# Fitting a minibinder to dTDP-4-dehydrorhamnose 3,5-epimerase

The target is dTDP-4-dehydrorhamnose 3,5-epimerase, a bacterial enzyme that helps make an activated form of the sugar rhamnose.

Target sequence: MKFNLINSSLPGCYEIVPEKFVDERGSLIKLFHDESFHEKGLQTNFAEEYFSVSNKNVLRGLHFQVPPKDHIKLVSSISGEIFDVVVDLRIGSPSYGEYEIFTLSGEKGNMVYIPQGLAHGFYVKKYPAIINCKTTTIFSPKYDRGIHWSSLNIPWPNKTPIVSKKDNNLPDFKQFESPFYY

Starting binder, 72 residues long: MRRRNYTRAERRLRRQYRREALELLKEMKEEGASEEEMLDDIAHLKEMTLDEDLAAQVEALMKAGDFDADLQ

This is the structural model for those sequences.
Amino acid sequence: MKFNLINSSLPGCYEIVPEKFVDERGSLIKLFHDESFHEKGLQTNFAEEYFSVSNKNVLRGLHFQVPPKDHIKLVSSISGEIFDVVVDLRIGSPSYGEYEIFTLSGEKGNMVYIPQGLAHGFYVKKYPAIINCKTTTIFSPKYDRGIHWSSLNIPWPNKTPIVSKKDNNLPDFKQFESPFYY
Amino acid sequence: MRRRNYTRAERRLRRQYRREALELLKEMKEEGASEEEMLDDIAHLKEMTLDEDLAAQVEALMKAGDFDADLQ
Repeated sequence: MKFNLINSSLPGCYEIVPEKFVDERGSLIKLFHDESFHEKGLQTNFAEEYFSVSNKNVLRGLHFQVPPKDHIKLVSSISGEIFDVVVDLRIGSPSYGEYEIFTLSGEKGNMVYIPQGLAHGFYVKKYPAIINCKTTTIFSPKYDRGIHWSSLNIPWPNKTPIVSKKDNNLPDFKQFESPFYY
Repeated sequence: MRRRNYTRAERRLRRQYRREALELLKEMKEEGASEEEMLDDIAHLKEMTLDEDLAAQVEALMKAGDFDADLQ
């Protein structure tokens, strides 16, 4: 599998741009290939995979799991387009409390590789958005946490999105005591 | 829903989810969370596990104040 690995402003967080095959029938994009990821120094020990379908004006996040159930996440847009945000929660990181923005689309097939200690969320720009996630640990109710989406003056395209009740009750970054260390 | 025949691995995972969920809810209650906030977490458990029966069981235990019932 051929792909471009693009550094972000957050150490260890990468945008992945896969090769796209196109012919008269349509296209094919490979999202994951174990050996190709290993050759680029990426971990591939994914334990769970899911996708969500999100409607107009939906925002999900900002989510992470805390130790000992913290994980790497690989995020792809299968269809639609999202404003994808990642926040560095690692104490001692040169980018601690900073964020990066990605535009992920089914048309490009671009992905984000998110190391442990970063929060993740997204806002739907083109609906319905079908978003696939792979994680290196399974869902863990006790260790699933987050910070409020309005944290850090993140420039979300919509200031009144549709958010779950749980996500709307998450603590602001200013009240969050991070267990992550760079 | 009919009686389900869970494998050993599935029973182990369901017990782990229940135990972790009850531990979190106990912590939330001790920190002053409302019942509504705890119910929002149970709704999230249902979403992430795709298991309505498990979520209902956790809700019943939470309302009964039985945060240690996960072991059986």

The site on the target includes a loop carrying the nonpolar Ile138, Phe139 and Pro141, along with Ser140 and Lys142. Nearby are Arg60, His63, Asp144 and a helical stretch bearing Lys165, Lys166 and Asn169. The binder's first helix lies against the loop, while its second reaches both the loop and the charged residues beyond.

Each trial makes one edit to the parent, the best design so far. Structures and binding outcomes alike are a model's predictions, not measurements.

## Charged and nonpolar contacts on both helices

The first trial, p.His44Arg in the binder's second helix, is predicted to bind better than the starting design. Histidine hydrogen-bonds to the target's Asp144 and rests against Phe139 and Lys166. Arginine instead lies against the target's His63 and forms a salt bridge with Asp144, and this pairing of full charges probably explains the gain. The binder's Asp40 and Met48 also pick up contacts with the target's Lys166 and Tyr50, respectively. The edit is carried forward.

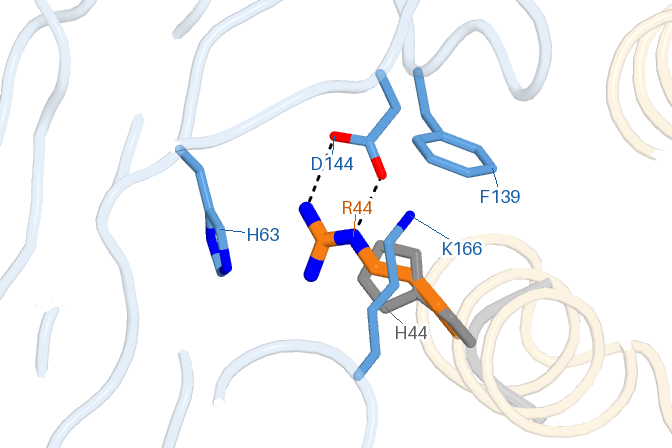
The p.His44Arg edit, with the old side chain in gray, the new one in orange, and the target's His63, Phe139, Asp144 and Lys166 in blue. The close-ups each come from a single predicted structure, whose polar contacts are dashed; some don't hold up in repeat predictions, and the text doesn't count them.

With p.Glu23Phe, in the first helix, predicted affinity falls sharply. The glutamate lies along the target's Lys142 and pairs with its charge, which a phenyl ring cannot do. The variant has no reliable modelled position, so the lost salt bridge is only a likely cause.

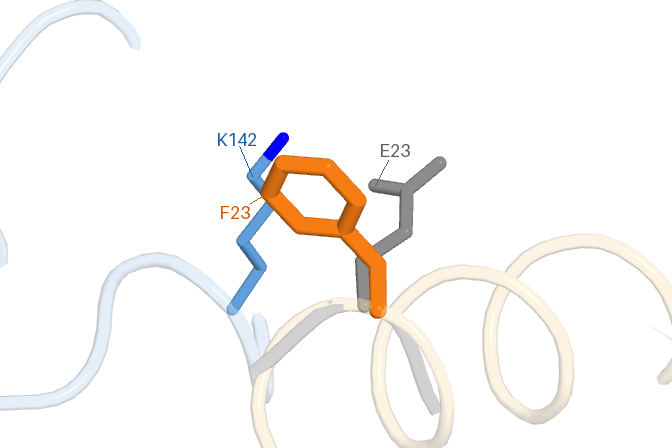
The p.Glu23Phe variant laid onto the parent's pose, beside the target's Lys142.

On the second helix, p.Met48Leu is predicted to destabilize the complex greatly. The parent's methionine touches the target's Tyr50 and Phe139. With leucine the binder cannot be placed confidently, perhaps because a shorter, branched side chain follows aromatic rings less well than flexible methionine does.

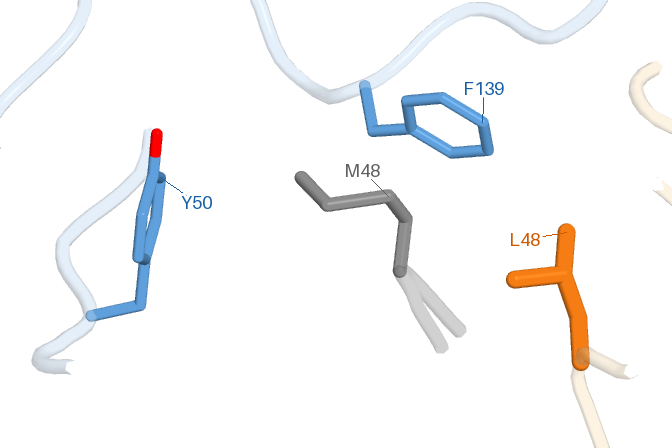
The p.Met48Leu variant overlaid on the parent's pose, with the target's Tyr50 and Phe139.

Two turns back along that helix, p.Asp40Leu is expected to enhance affinity. Aspartate sits against the target's Lys165 and Lys166 and hydrogen-bonds to Asn169. Leucine gives up the hydrogen bond but nestles against all three residues, plausibly because the long hydrocarbon stems of lysines suit a nonpolar neighbor. Elsewhere, the binder's Asp41 loses its packing with the target's Lys166 while keeping their salt bridge, and Met48 leaves the target's Tyr50. The parent now carries Leu40 and Arg44.

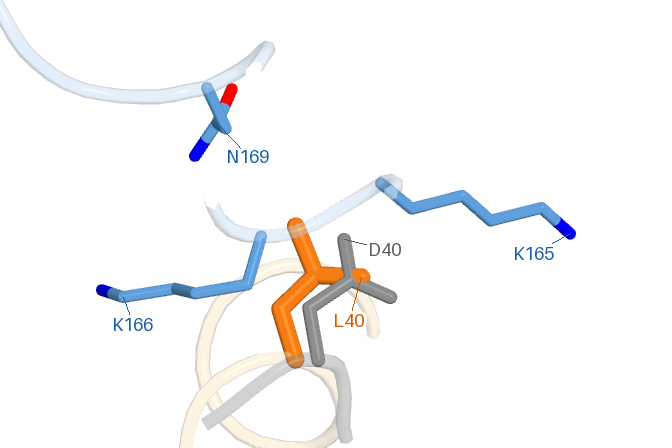
The p.Asp40Leu edit beside the target's Lys165, Lys166 and Asn169.

The next trial, p.Leu13Met in the first helix, leaves predicted affinity about the same. Leucine only grazes the target's Ile138, whereas methionine settles against it. The closer contact brings no clear benefit, and the parent keeps Leu13.

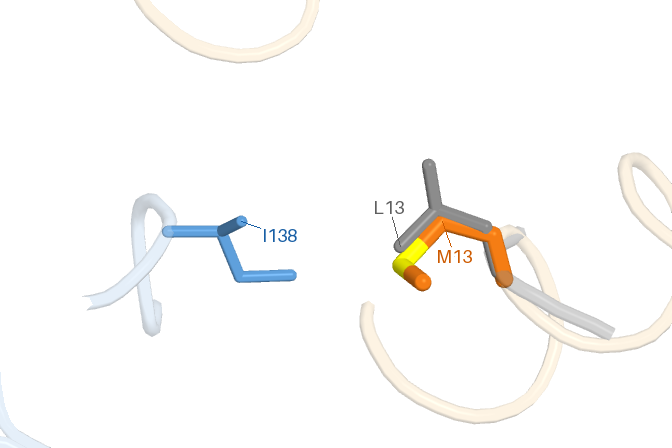
The p.Leu13Met edit next to the target's Ile138.

## Facing the target's Asp144 and Arg60

In the second helix, p.Arg44Tyr underperforms the parent in silico. Tyrosine contacts the target's Phe139, Asp144 and Lys166, but it loses arginine's contact with His63 and replaces the salt bridge to Asp144 with a hydrogen bond. Charge seems to matter more here than broad contact, and Arg44 stays.

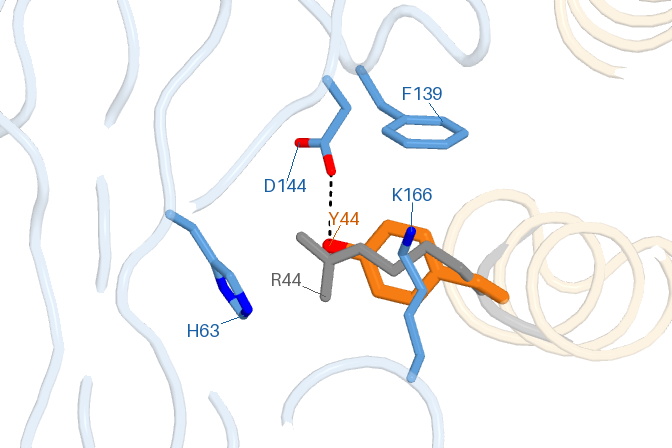
The p.Arg44Tyr edit among the target's His63, Phe139, Asp144 and Lys166.

One turn along, p.Glu47Tyr is expected to reduce affinity. Glutamate forms a salt bridge with the target's Arg60, where tyrosine offers a hydrogen bond. A neutral partner is probably a poorer match for that positive charge, and new packing between the binder's Arg44 and the target's Asp144 does not make up the difference.

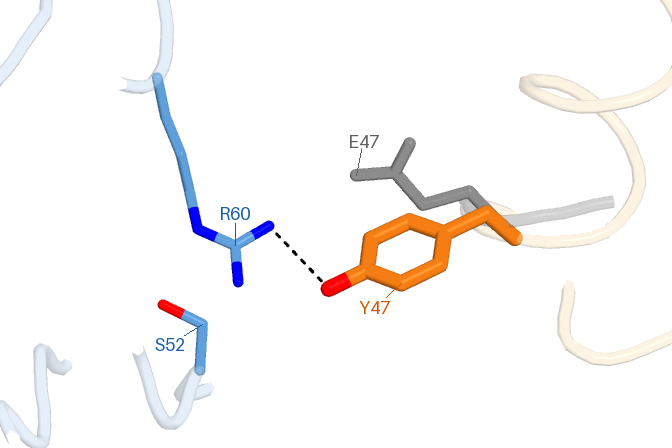
The p.Glu47Tyr edit with the target's Ser52 and Arg60.

At the same position, p.Glu47Lys is predicted to bind far worse than the parent. The edit removes the acidic partner of the target's Arg60 and puts a positive charge in its place. Repulsion is a reasonable inference, though there is no trustworthy model of the complex to show it. Glu47 remains.

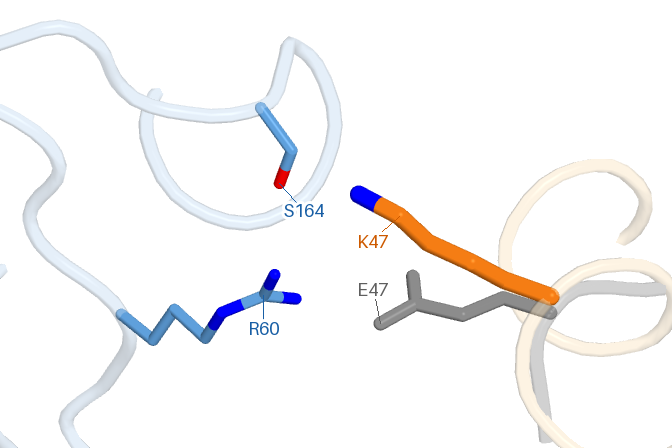
The p.Glu47Lys variant laid onto the parent's pose, near the target's Arg60 and Ser164.

## Beside the target's Ile138, Lys166 and Asn169

Predicted affinity falls steeply with p.Leu13Arg, in the first helix. The parent's leucine merely brushes the target's Ile138, yet with arginine no convincing bound arrangement emerges. A charge may be unwelcome beside a nonpolar residue, but so faint a contact does not explain the size of the drop.

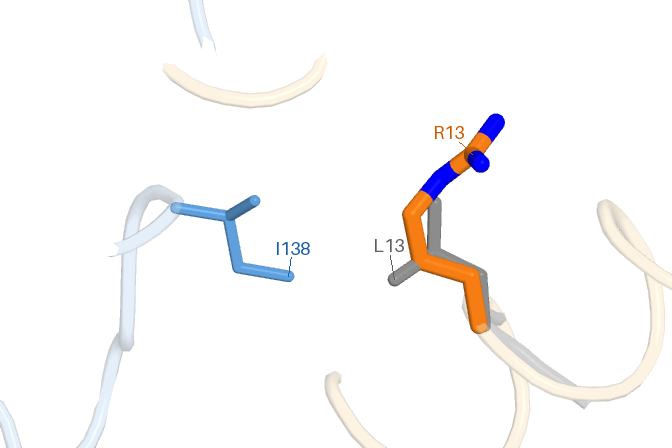
The p.Leu13Arg variant superimposed on the parent's pose, by the target's Ile138.

In the second helix, p.Asp41Tyr is predicted to destabilize the complex. Aspartate pairs with the target's Lys166, while tyrosine reaches to Pro141, leaning on it and hydrogen-bonding to its backbone. These new contacts appear to be worth less than the salt bridge they replace.

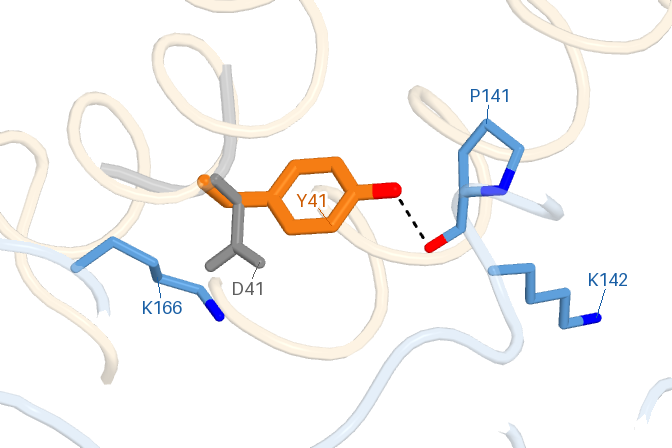
The p.Asp41Tyr edit with the target's Pro141, Lys142 and Lys166.

A turn earlier, p.Glu37Asp performs on a par with the parent in silico. Glutamate hardly meets the target's Asn169, and the shorter aspartate forms a hydrogen bond to it. Such a bond may gain little if water serves both partners equally well. The edit is not kept.

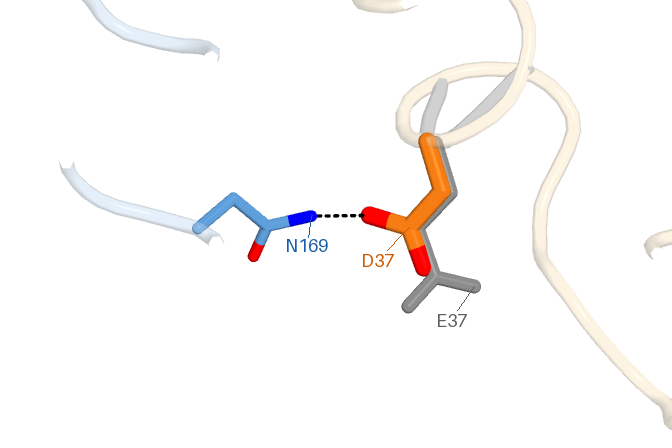
The p.Glu37Asp edit beside the target's Asn169.

## The second helix, from the target's Phe139 to Lys166

With p.Arg44His, which restores the starting residue at this position, the design is predicted to bind worse. Histidine regains its contacts with the target's Phe139 and Lys166, but it leaves His63 and trades the Asp144 salt bridge for a hydrogen bond. Arginine's predicted advantage therefore holds whether binder position 40 is aspartate or leucine.

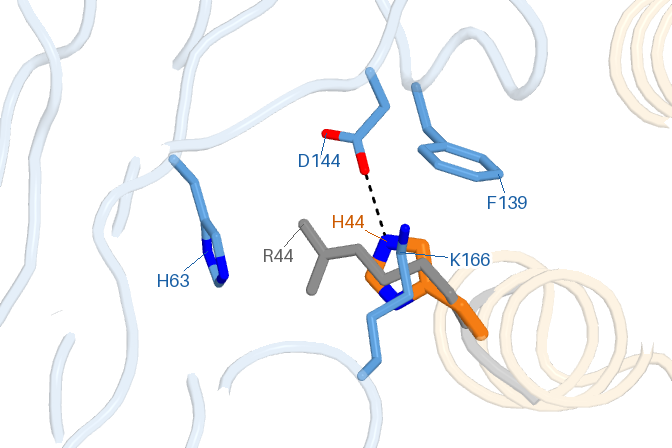
The p.Arg44His edit among the target's His63, Phe139, Asp144 and Lys166.

Further along the helix, p.Thr49Ile underperforms by a wide margin in silico. Threonine rests against the target's Phe139, and the isoleucine variant cannot be positioned with any certainty. A more hydrophobic residue might seem a natural partner for that ring, but the spot may need threonine's smaller size or its hydroxyl group.

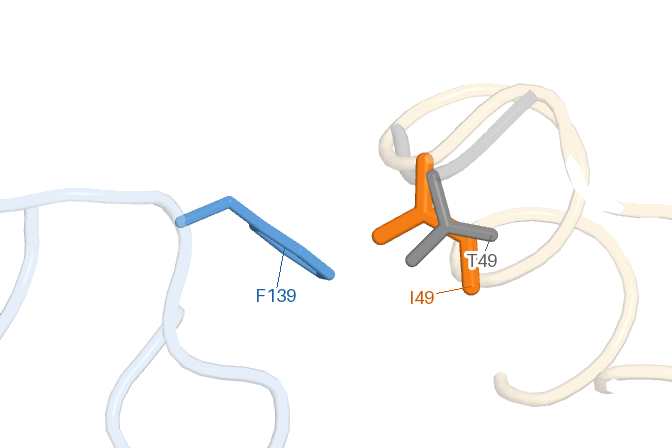
The p.Thr49Ile variant laid onto the parent's pose, against the target's Phe139.

The edit p.Leu45His is expected to reduce affinity greatly. Leucine gives the target's Pro141 a purely nonpolar partner. Histidine is flatter and more polar, so it probably fits the proline ring poorly, although no dependable structure is available to check this.

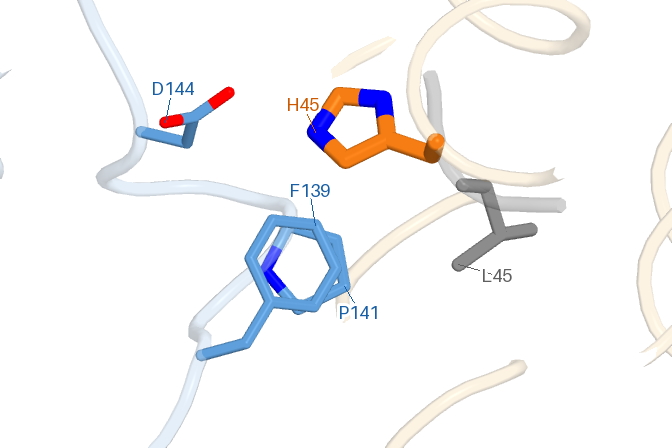
The p.Leu45His variant overlaid on the parent's pose, with the target's Phe139, Pro141 and Asp144.

Next comes p.Arg44Glu, and predicted affinity falls. Glutamate touches the target's Lys166, but it sets a negative charge close to Asp144, where arginine makes a salt bridge. Histidine, tyrosine and glutamate all trail arginine, which points to a preference for a positive charge that can reach this aspartate.

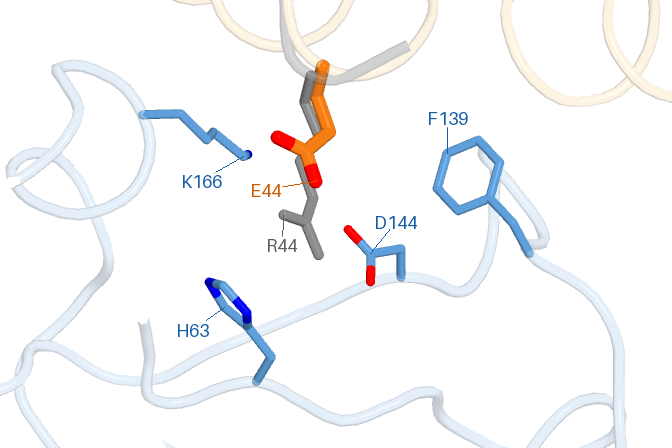
The p.Arg44Glu edit with the target's His63, Phe139, Asp144 and Lys166.

One turn back, p.Asp41Glu is predicted to destabilize the complex severely. The longer acid keeps the salt bridge with the target's Lys166 and adds packing against it. On the binder's first helix, Glu20 loses its hydrogen bond to the backbone of the target's Lys142, while Leu24 comes into contact with that lysine. The extra length may shift the binder, but these small changes do not clearly account for so large a loss.

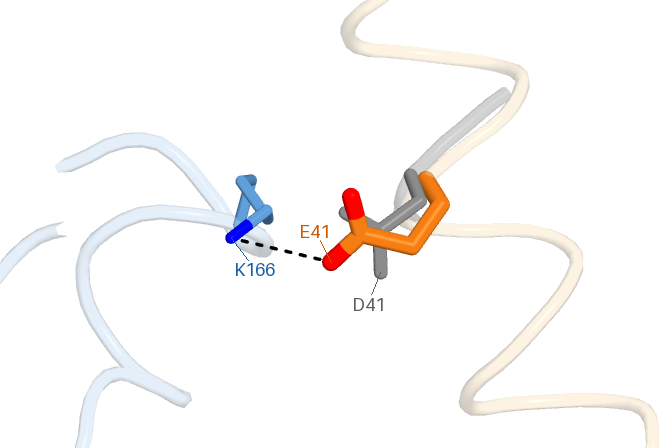
The p.Asp41Glu edit next to the target's Lys166.

At the same position, p.Asp41Leu is predicted to bind much worse than the parent. Leucine cannot reproduce aspartate's salt bridge to the target's Lys166, and the binder's placement becomes uncertain. The swap favored at position 40 thus does not transfer to its neighbor. Together with the tyrosine and glutamate trials, this suggests that position 41 needs both a negative charge and a short side chain.

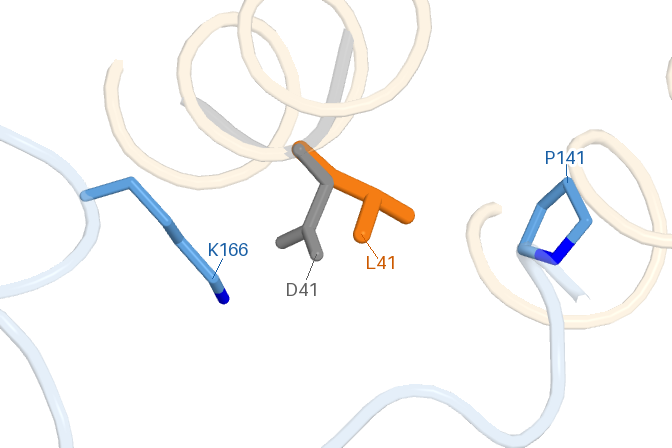
The p.Asp41Leu variant laid onto the parent's pose, near the target's Pro141 and Lys166.

With p.Thr49Phe, predicted affinity falls a long way. Where threonine sits against the target's Phe139, the edit introduces a bulky ring, and no credible complex results. As with isoleucine, crowding or the missing hydroxyl could be responsible. The parent keeps Thr49.

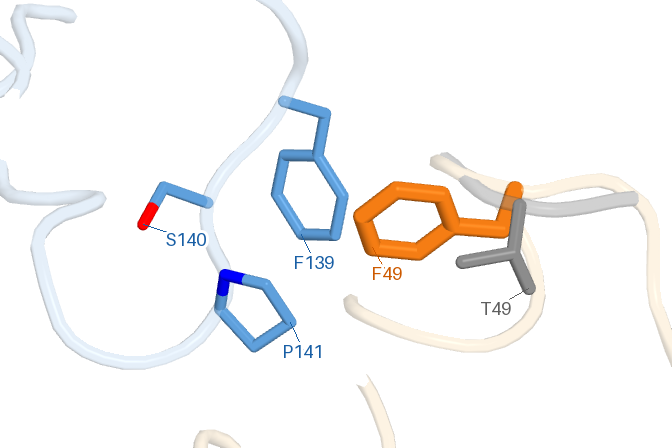
The p.Thr49Phe variant superimposed on the parent's pose, with the target's Phe139, Ser140 and Pro141.

## The interface as a whole

The best design overall carries p.His44Arg and p.Asp40Leu. It is predicted to bind better than the starting design, and its interface is modelled with confidence.

Final sequence: MRRRNYTRAERRLRRQYRREALELLKEMKEEGASEEEMLLDIARLKEMTLDEDLAAQVEALMKAGDFDADLQ

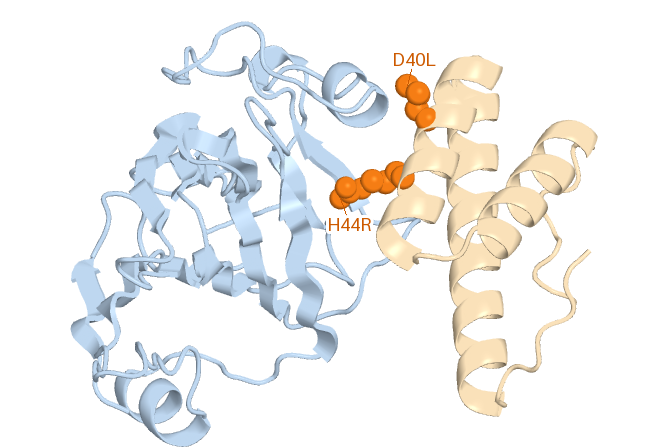
The whole final complex, with the target in pale blue, the binder in pale orange, and the side chains that differ from the start as orange spheres.

The predictions favor a binder that covers the target's Phe139 and Pro141 with closely fitting, uncharged side chains. The binder's Tyr17 touches both, Leu45 meets the proline, and Met48 and Thr49 meet the phenylalanine. At binder position 40, leucine is preferred to aspartate against the target's Lys165, Lys166 and Asn169.

Around these contacts, the predictions favor complementary charges: arginine at binder position 44 for the target's Asp144, glutamate at 47 for Arg60, a short aspartate at 41 for Lys166, and glutamate at 23 for Lys142. The binder's Glu27 also pairs with that last lysine, and Glu20 hydrogen-bonds to the target's Ser140 and the Lys142 backbone, though these two glutamates, like Tyr17, are untested by edits.

The edits to avoid, by these predictions, are those that trade a salt bridge for a neutral contact or a like charge, put arginine at binder position 13 or histidine at 45, or enlarge Thr49. Even conservative swaps at Asp41 and Met48 are predicted to be very costly, while added contacts at positions 13 and 37 make little difference.